Biochemist: The target is a bacterial helix-turn-helix protein, possibly a single domain: MDKKEKIKQDFGSHLQKLRVSKDLSIRKLASRSNLEYSQVQRIEQGKVNITLSTIHALAEGLEISTAELFTY

The starting antibody Fv is: VH: QVQLVQSGAEVKKPGASVKVSCKASGYLSPNTFFSWVRQAPGQGLEWMGVIALDFKPKYAQKLQGRVTMTTDTSTSTAYMELRSLRSDDTAVYYCARQYRYSFDVWGQGTTVTVSS VL: DIQMTQSPSSLSASVGDRVTITCRASEDINNILSWYQQKPGKAPKLLIYAADNLETGVPSRFSGSGSGTDFTLTISSLQPEDFATYYCQQDDQFITFGQGTKLEIK

Folding the sequences together gives this model.
């Protein structure tokens, strides 16, 4: 697995872990982040190289800092 | 390739507890989810809960308060303990690894019989 | 919680038949839907993931389709070894399985 794919997969797995730990469905996190259901799903599957604005949207939806998104 | 090997069959009385183990061979990512799924005789599959490393387990609502799931990283083993057993807890208990929302690896199952 | 309803609960079919099993979710689950085969005395085996992707080693006579709330598992030409119970499964906040479809070979 190349480095770019590993980065996306590791983030996606971490995001799913955070979401589940917060008792959030994919739909609920998407709604709270003002993202589409499929955007959150694809991020968790490691299929997306996310933008800075998406990082901030996810942190807001999870009610955590952006730094916490990358602590893994 | 990952294989999951579970502990052997258990016979218990109502009110007792049971602890089933699931040992993984091969590499386990720290973010890998493992679930426990049970199946009563002649019945369908019922999800019990999920655990991962450094993660507070999440349990099915109907089992909340009676189940504890833990891991031992040093032995690559997951555990599920079910307390205050009732006869309707008689089932085969499976551990399963989750990959991208699906269970791609299953343990062989552990039969737990709860009888007077 | 998202409820998964399978149809039919059981069916009998002959070798060579085309068999269709359906699964309905109580909410839109996009394509996060898996199908499993379980033979008596054995653990379930993953057949289809993400609604329509065939798991490695699964015969091509198996296929999945659907998105949203309505999903279908199809066996294009039934074989004797396909006698089993089939389950659909979703994962959102809580994981749920359909109640199962028992397929009997005539």
């Amino acid at each position: 697995m190349d480095k770019k794919e590993k980065i996306k997969q590791d983030f996606g797995s971490h995001l799913q872990k955070l979401r589940v730990s917060k008792d959030l469905s994919i739909r609920k996190l998407a709604s709270r982040s003002n993202l589409e259901y499929s955007q959150v799903q694809r991020i968790e599957q490691g299929k997306v190289n996310i933008t800075l604005s998406t990082i901030h949207a996810l942190a807001e939806g999870l009610e955590i800092s952006t730094a916490e998104l990358f602590t893994y | 390739q990952v294989q999951l090997v579970q502990s052997g069959a258990e016979v218990k009385k109502p009110g007792a507890s049971v602890k089933v183990s699931c040992k993984a061979s091969g590499y386990l990512s720290p973010n890998t989810f493992f679930s426990w799924v049970r199946q009563a005789p002649g019945q369908g599959l019922e999800w019990m809960g999920v655990i991962a490393l450094d993660f507070k387990p999440k349990y099915a609502q109907k089992l909340q308060g009676r189940v504890t799931m833990t891991t031992d990283t040093s032995t690559s083993t997951a555990y599920m303990e079910l307390r205050s057993l009732r006869s309707d807890d008689t089932a085969v208990y499976y551990c399963a690894r989750q990959y991208r929302y699906s269970f791609d690896v299953w343990g062989q199952g552990t039969t737990v019989t709860v009888s007077s | 919680d998202i409820q998964m309803t399978q149809s039919p609960s059981s069916l009998s079919a002959s070798v060579g038949d085309r068999v269709t099993i359906t699964c309905r979710a109580s909410e839109d689950i996009n394509n996060i839907l898996s199908w499993y085969q379980q033979k008596p005395g054995k653990a379930p085996k993953l057949l289809i993931y993400a609604a329509d992707n065939l798991e490695t080693g699964v015969p091509s006579r198996f296929s999945g389709s659907g998105s949203g709330t309505d999903f279908t598992l199809t066996i294009s030409s039934l074989q004797p070894e396909d006698f089993a119970t089939y389950y659909c499964q979703q994962d959102d906040q809580f994981i749920t399985f359909g109640q199962g479809t028992k397929l009997e070979i005539k």

Where do they meet?

Structural biologist: On a mostly helical surface. The heavy chain covers target Ser13 to Asp23 and reaches Glu44, while the light chain lies against Asp23 to Arg27, Tyr37 and Gln41. H: and L: mark the antibody chains, each numbered sequentially, and target residues have no prefix. All structures and outcomes here are computed, not measured, so real binding may differ.

Biochemist: Take the starting design as our template, the best so far. What is expected of H:Tyr101→Lys/L:Asp91→Gly?

Structural biologist: Binding is likely much impaired. H:Tyr101, in CDR-H3, lies against Ile26, Gln41 and Gln45 and hydrogen-bonds to Glu44, while L:Asp91 only grazes Gln16 and Ile26. The candidate has no reliable placement. Losing the ring is a plausible cause, but the edits cannot be separated.

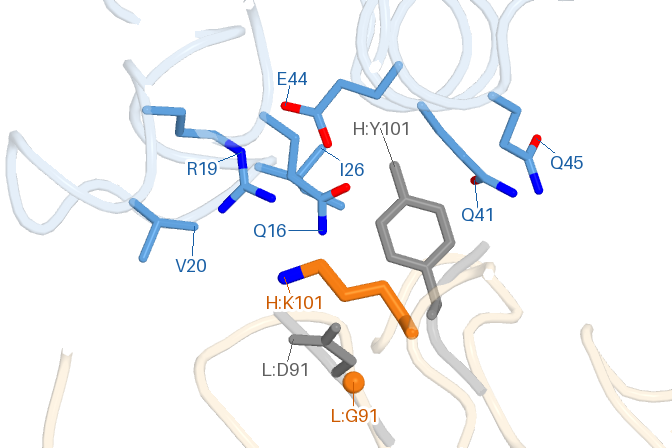
H:Tyr101→Lys/L:Asp91→Gly overlaid on the template's pose near Gln16, Ile26 and Glu44, with old side chains gray, new ones orange and target residues blue. Only one of the repeated predictions is pictured each time, with dashes for its possible hydrogen bonds; the discussion ignores those that don't recur across predictions.

Biochemist: Is L:Asp92→Tyr favourable?

Structural biologist: No, it is predicted to be unfavourable. This CDR-L3 aspartate touches Ser25 and hydrogen-bonds to the Ile26 backbone, and its own backbone bonds to Arg19. With tyrosine the binding mode becomes uncertain, suggesting that a bulky ring suits this polar spot poorly.

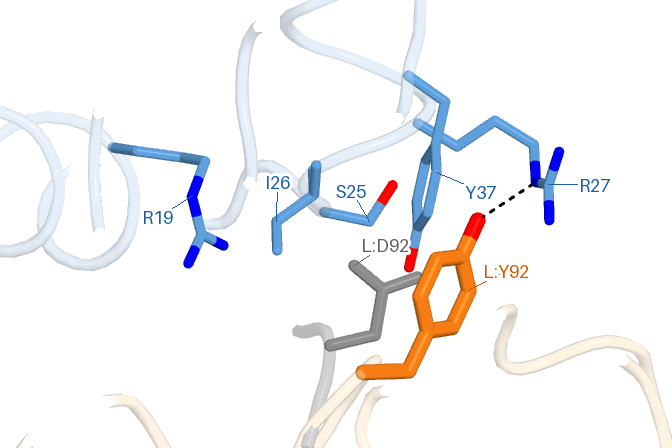
L:Asp92→Tyr beside Arg19, Ser25 and Ile26.

Biochemist: Judge H:Phe33→Ile/H:Tyr101→Ile. Does binding drop?

Structural biologist: Yes, predicted binding drops sharply. H:Phe33, in CDR-H1, rests against Gln16, Lys17 and Val20. Both rings give way to smaller branched side chains, and no dependable pose emerges. Hydrophobicity alone seems insufficient, though either edit could be responsible.

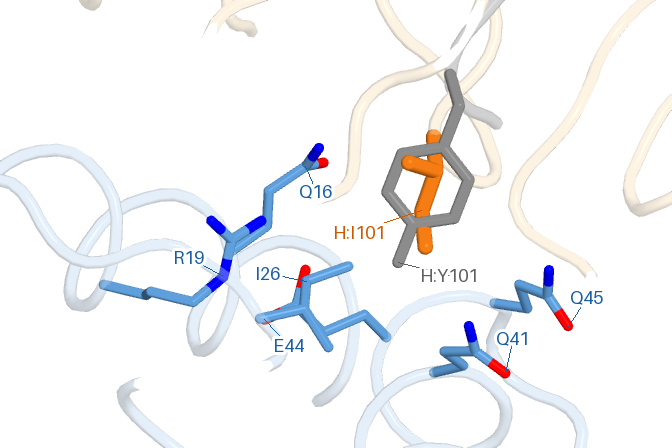
H:Tyr101→Ile among Ile26, Gln41, Glu44 and Gln45.

Biochemist: How does L:Asp92→Glu compare with the template?

Structural biologist: Binding is likely improved, so this becomes the template. Glutamate keeps the charge and reaches one carbon further. It stays against Ser25 and trades the aspartate's hydrogen bonds for ones to Tyr37 and the Arg27 backbone. That reach probably helps, even though L:Asn30 loses its bond to Gln41.

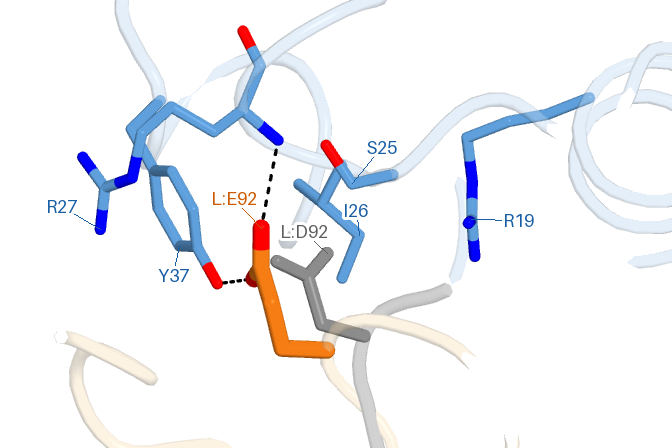
L:Asp92→Glu near Ser25, Arg27 and Tyr37.

Biochemist: Would H:Tyr101→Leu help?

Structural biologist: No, it is expected to hurt. Leucine still touches Gln16 and Gln45, but loses Ile26 and has no hydroxyl for Glu44. This edit stands alone, so it supports the idea that tyrosine's ring and polar tip suit the site.

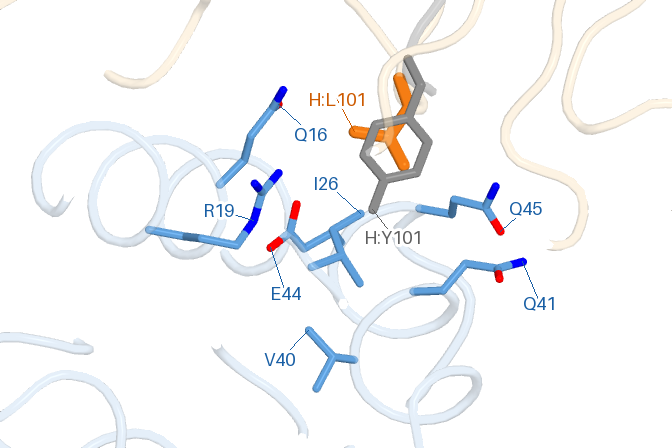
H:Tyr101→Leu amid Gln16, Ile26, Glu44 and Gln45.

Biochemist: Does binding fall with L:Gln93→Ala?

Structural biologist: No, it holds steady in the prediction. Alanine gives up the hydrogen bond to the Asp23 backbone but still touches Ser25. That bond appears dispensable, although a new one from H:Asn31 to Asp10 may compensate. The template keeps glutamine.

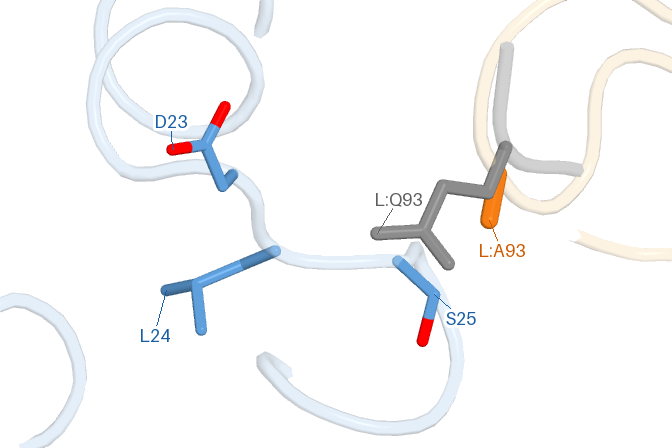
L:Gln93→Ala next to Asp23, Leu24 and Ser25.

Biochemist: What is the outlook for L:Ile32→Val?

Structural biologist: Likely better binding, and the edit is carried forward. In CDR-L1, isoleucine contacts Ile26 and Gln41, whereas valine, one carbon smaller, sits against Tyr37. It may let the loop settle more comfortably, but the contacts alone do not explain the gain.

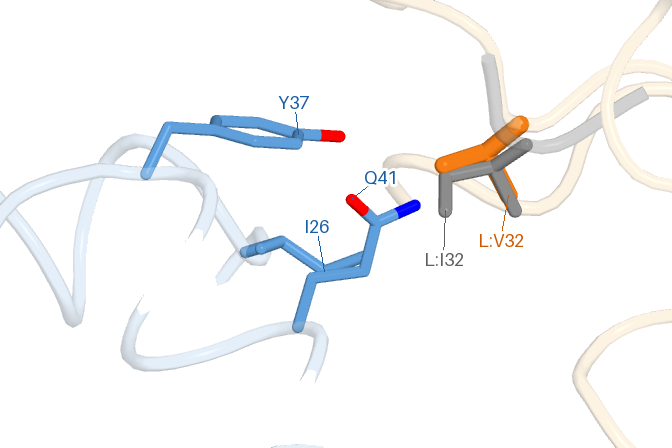
L:Ile32→Val near Ile26, Tyr37 and Gln41.

Biochemist: Is H:Phe33→Ser a useful change?

Structural biologist: No, the prediction is unfavourable. The ring covers Gln16 and Lys17, but serine hardly reaches Lys17. The backbone bond from H:Leu53 to Lys17 also disappears. The ring probably supplies a broad surface for the carbon portions of these long polar side chains.

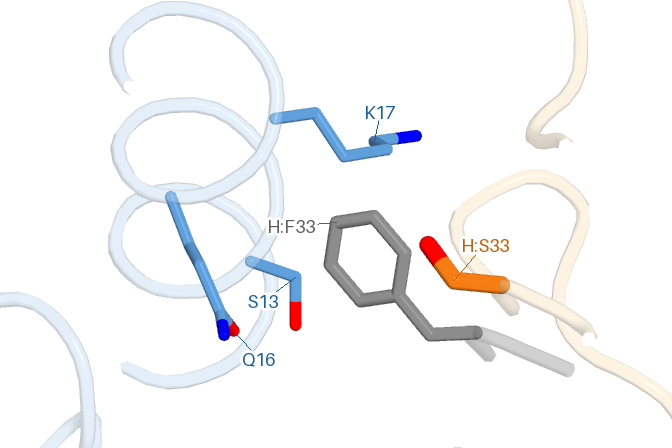
H:Phe33→Ser facing Ser13, Gln16 and Lys17.

Biochemist: Does H:Asn31→Phe/L:Asn30→Gln lower binding?

Structural biologist: Yes, modelled binding drops. H:Asn31 hydrogen-bonds to Asp10 and Lys17. Phenylalanine touches Asp10, Ser13, His14 and Tyr72 but cannot make those bonds. L:Gln30 lies against Tyr37, as the asparagine does. Wider contact may not repay the lost polar pairing, but neither edit is isolated.

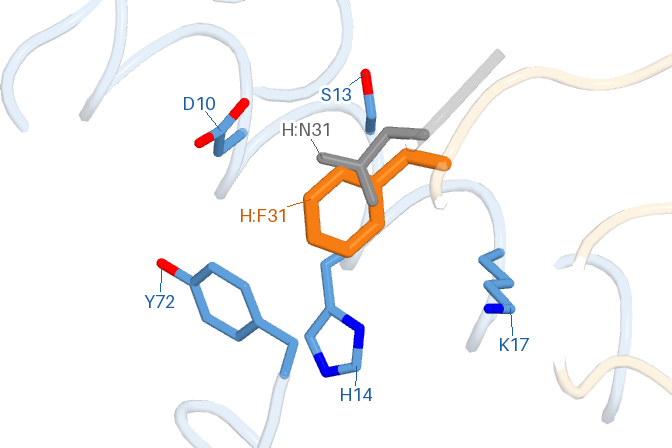
H:Asn31→Phe near Asp10, Ser13, His14, Lys17 and Tyr72.

Biochemist: What is expected from L:Phe94→Glu?

Structural biologist: Binding is likely impaired. Phenylalanine leans on Asp23, while glutamate finds no lasting partner, perhaps because the two acids repel. The hydrogen bonds from H:Lys58 to Ser21 and L:Gln93 to Asp23 go too, and a new salt bridge between L:Glu92 and Arg27 apparently cannot make up for it.

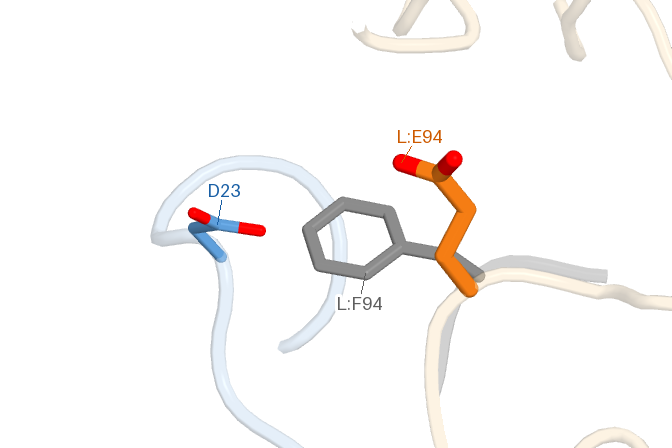
L:Phe94→Glu beside Asp23.

Biochemist: Is H:Phe33→Gln favourable?

Structural biologist: No, it is predicted to be strongly unfavourable. Glutamine keeps contact with Lys17 but loses Gln16, and the H:Leu53 backbone bond vanishes again. That fits a preference for the ring, though the contacts do not show why glutamine fares worse than serine.

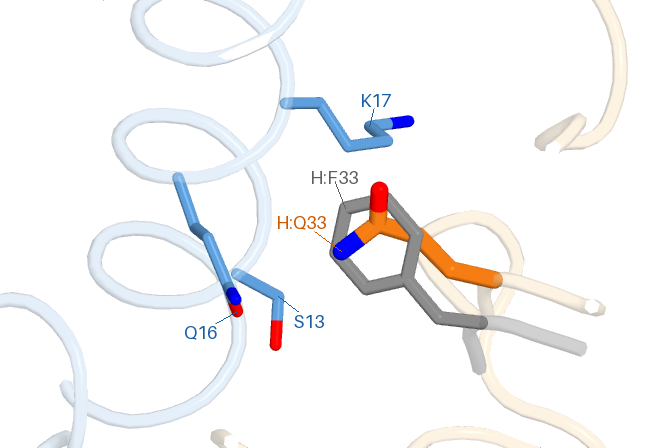
H:Phe33→Gln facing Ser13, Gln16 and Lys17.

Biochemist: Judge L:Asn30→Arg. Does binding drop?

Structural biologist: Yes, it is computed to drop. Both residues rest against Tyr37, and H:Arg100 even gains a bond to the Gln45 backbone, so the contacts offer no explanation. Positive charge near Arg27 is one possibility.

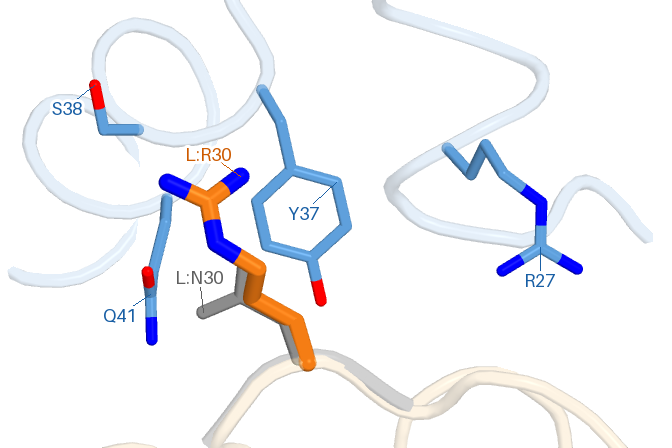
L:Asn30→Arg near Arg27, Tyr37 and Gln41.

Biochemist: How should L:Glu92→Tyr/L:Phe94→Trp fare?

Structural biologist: Binding is likely far weaker. In this template, L:Glu92 hydrogen-bonds to Ser25, Tyr37 and the Arg27 backbone and pairs backbone to backbone with Ile26, while L:Phe94 meets Asp23. With both enlarged, the complex cannot be placed reliably. Tyrosine at L:92 is already suspect on its own, but tryptophan's share is unknown.

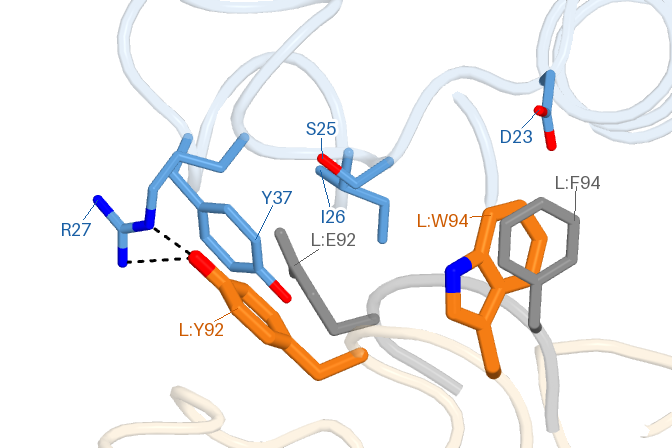
L:Glu92→Tyr/L:Phe94→Trp near Asp23, Ser25, Ile26, Arg27 and Tyr37.

Biochemist: Would H:Ala52→Leu/H:Leu53→Ile help?

Structural biologist: Yes, the pair is predicted to be favourable, and both edits join the template. In CDR-H2, alanine only brushes Lys17, whereas leucine fills in against Lys17 and Val20. H:Ile53 preserves the backbone bond to Lys17, and H:Phe55 shifts from Val20 to His14 and Leu18. Better hydrophobic filling is a reasonable inference, though neither edit can take sole credit.

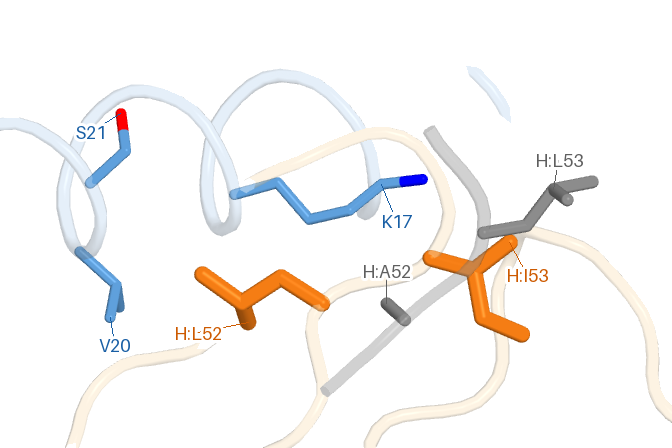
H:Ala52→Leu/H:Leu53→Ile beside Lys17, Val20 and Ser21.

Biochemist: Does binding fall with H:Pro30→Ser?

Structural biologist: No, it is expected to hold steady. Both residues bond to Lys17 through their backbone, which may explain why the side chain matters little. Proline stays.

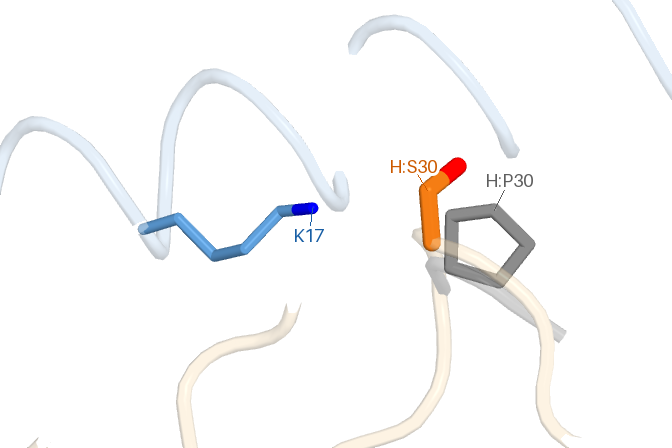
H:Pro30→Ser next to Lys17.

Biochemist: What is the expectation for L:Asn31→Lys?

Structural biologist: Binding is likely impaired. Asparagine hydrogen-bonds to Gln41, while lysine makes no persistent contact. A short amide seems better placed here than a long, flexible cation.

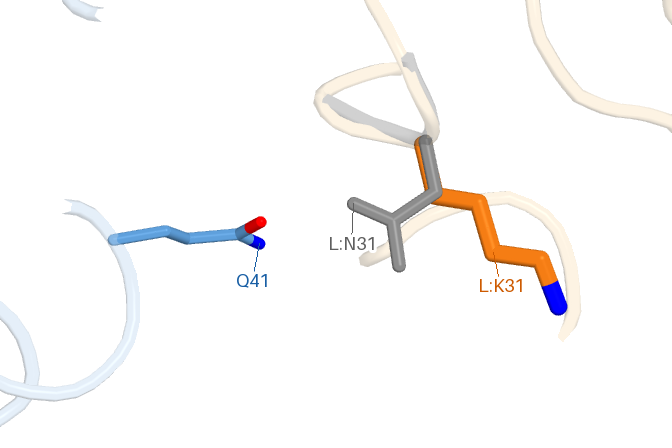
L:Asn31→Lys near Gln41.

Biochemist: Which design is best overall?

Structural biologist: The one carrying L:Asp92→Glu, L:Ile32→Val and H:Ala52→Leu/H:Leu53→Ile. It is predicted to bind far better than the start, with a confidently modelled interface. Its sequence is: VH: QVQLVQSGAEVKKPGASVKVSCKASGYLSPNTFFSWVRQAPGQGLEWMGVILIDFKPKYAQKLQGRVTMTTDTSTSTAYMELRSLRSDDTAVYYCARQYRYSFDVWGQGTTVTVSS VL: DIQMTQSPSSLSASVGDRVTITCRASEDINNVLSWYQQKPGKAPKLLIYAADNLETGVPSRFSGSGSGTDFTLTISSLQPEDFATYYCQQDEQFITFGQGTKLEIK

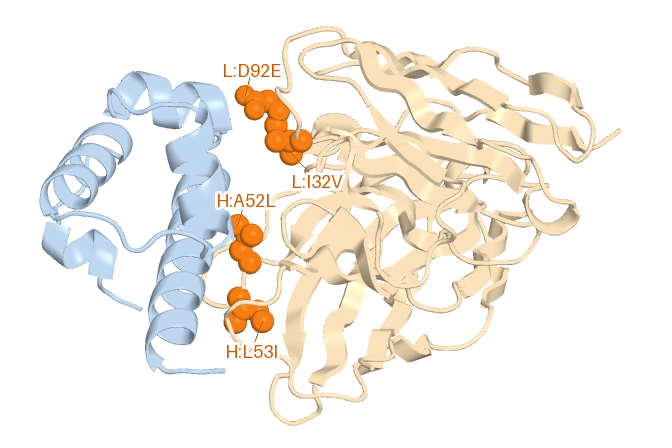
The whole final complex, with the target pale blue, the binder pale orange and side chains that differ from the start as orange spheres.

Biochemist: So what does this target want from a binder?

Structural biologist: The predictions favour two aromatic anchors: H:Phe33 over Gln16 and Lys17, and H:Tyr101 against Ile26 with a hydrogen bond to Glu44. They favour hydrophobic filling around Lys17 and Val20, supplied by the H:Leu52 and H:Ile53 pair alongside H:Phe55. On the light chain, they prefer glutamate at L:92 to reach Tyr37 and the Arg27 backbone, compact valine at L:32, asparagine at L:31 for Gln41, and phenylalanine at L:94 beside Asp23.

H:30 tolerates serine and L:93 tolerates alanine. The predictions argue against replacing either anchor with a non-aromatic side chain, and against tyrosine at L:92, an acid at L:94, or long positive side chains at L:30 and L:31.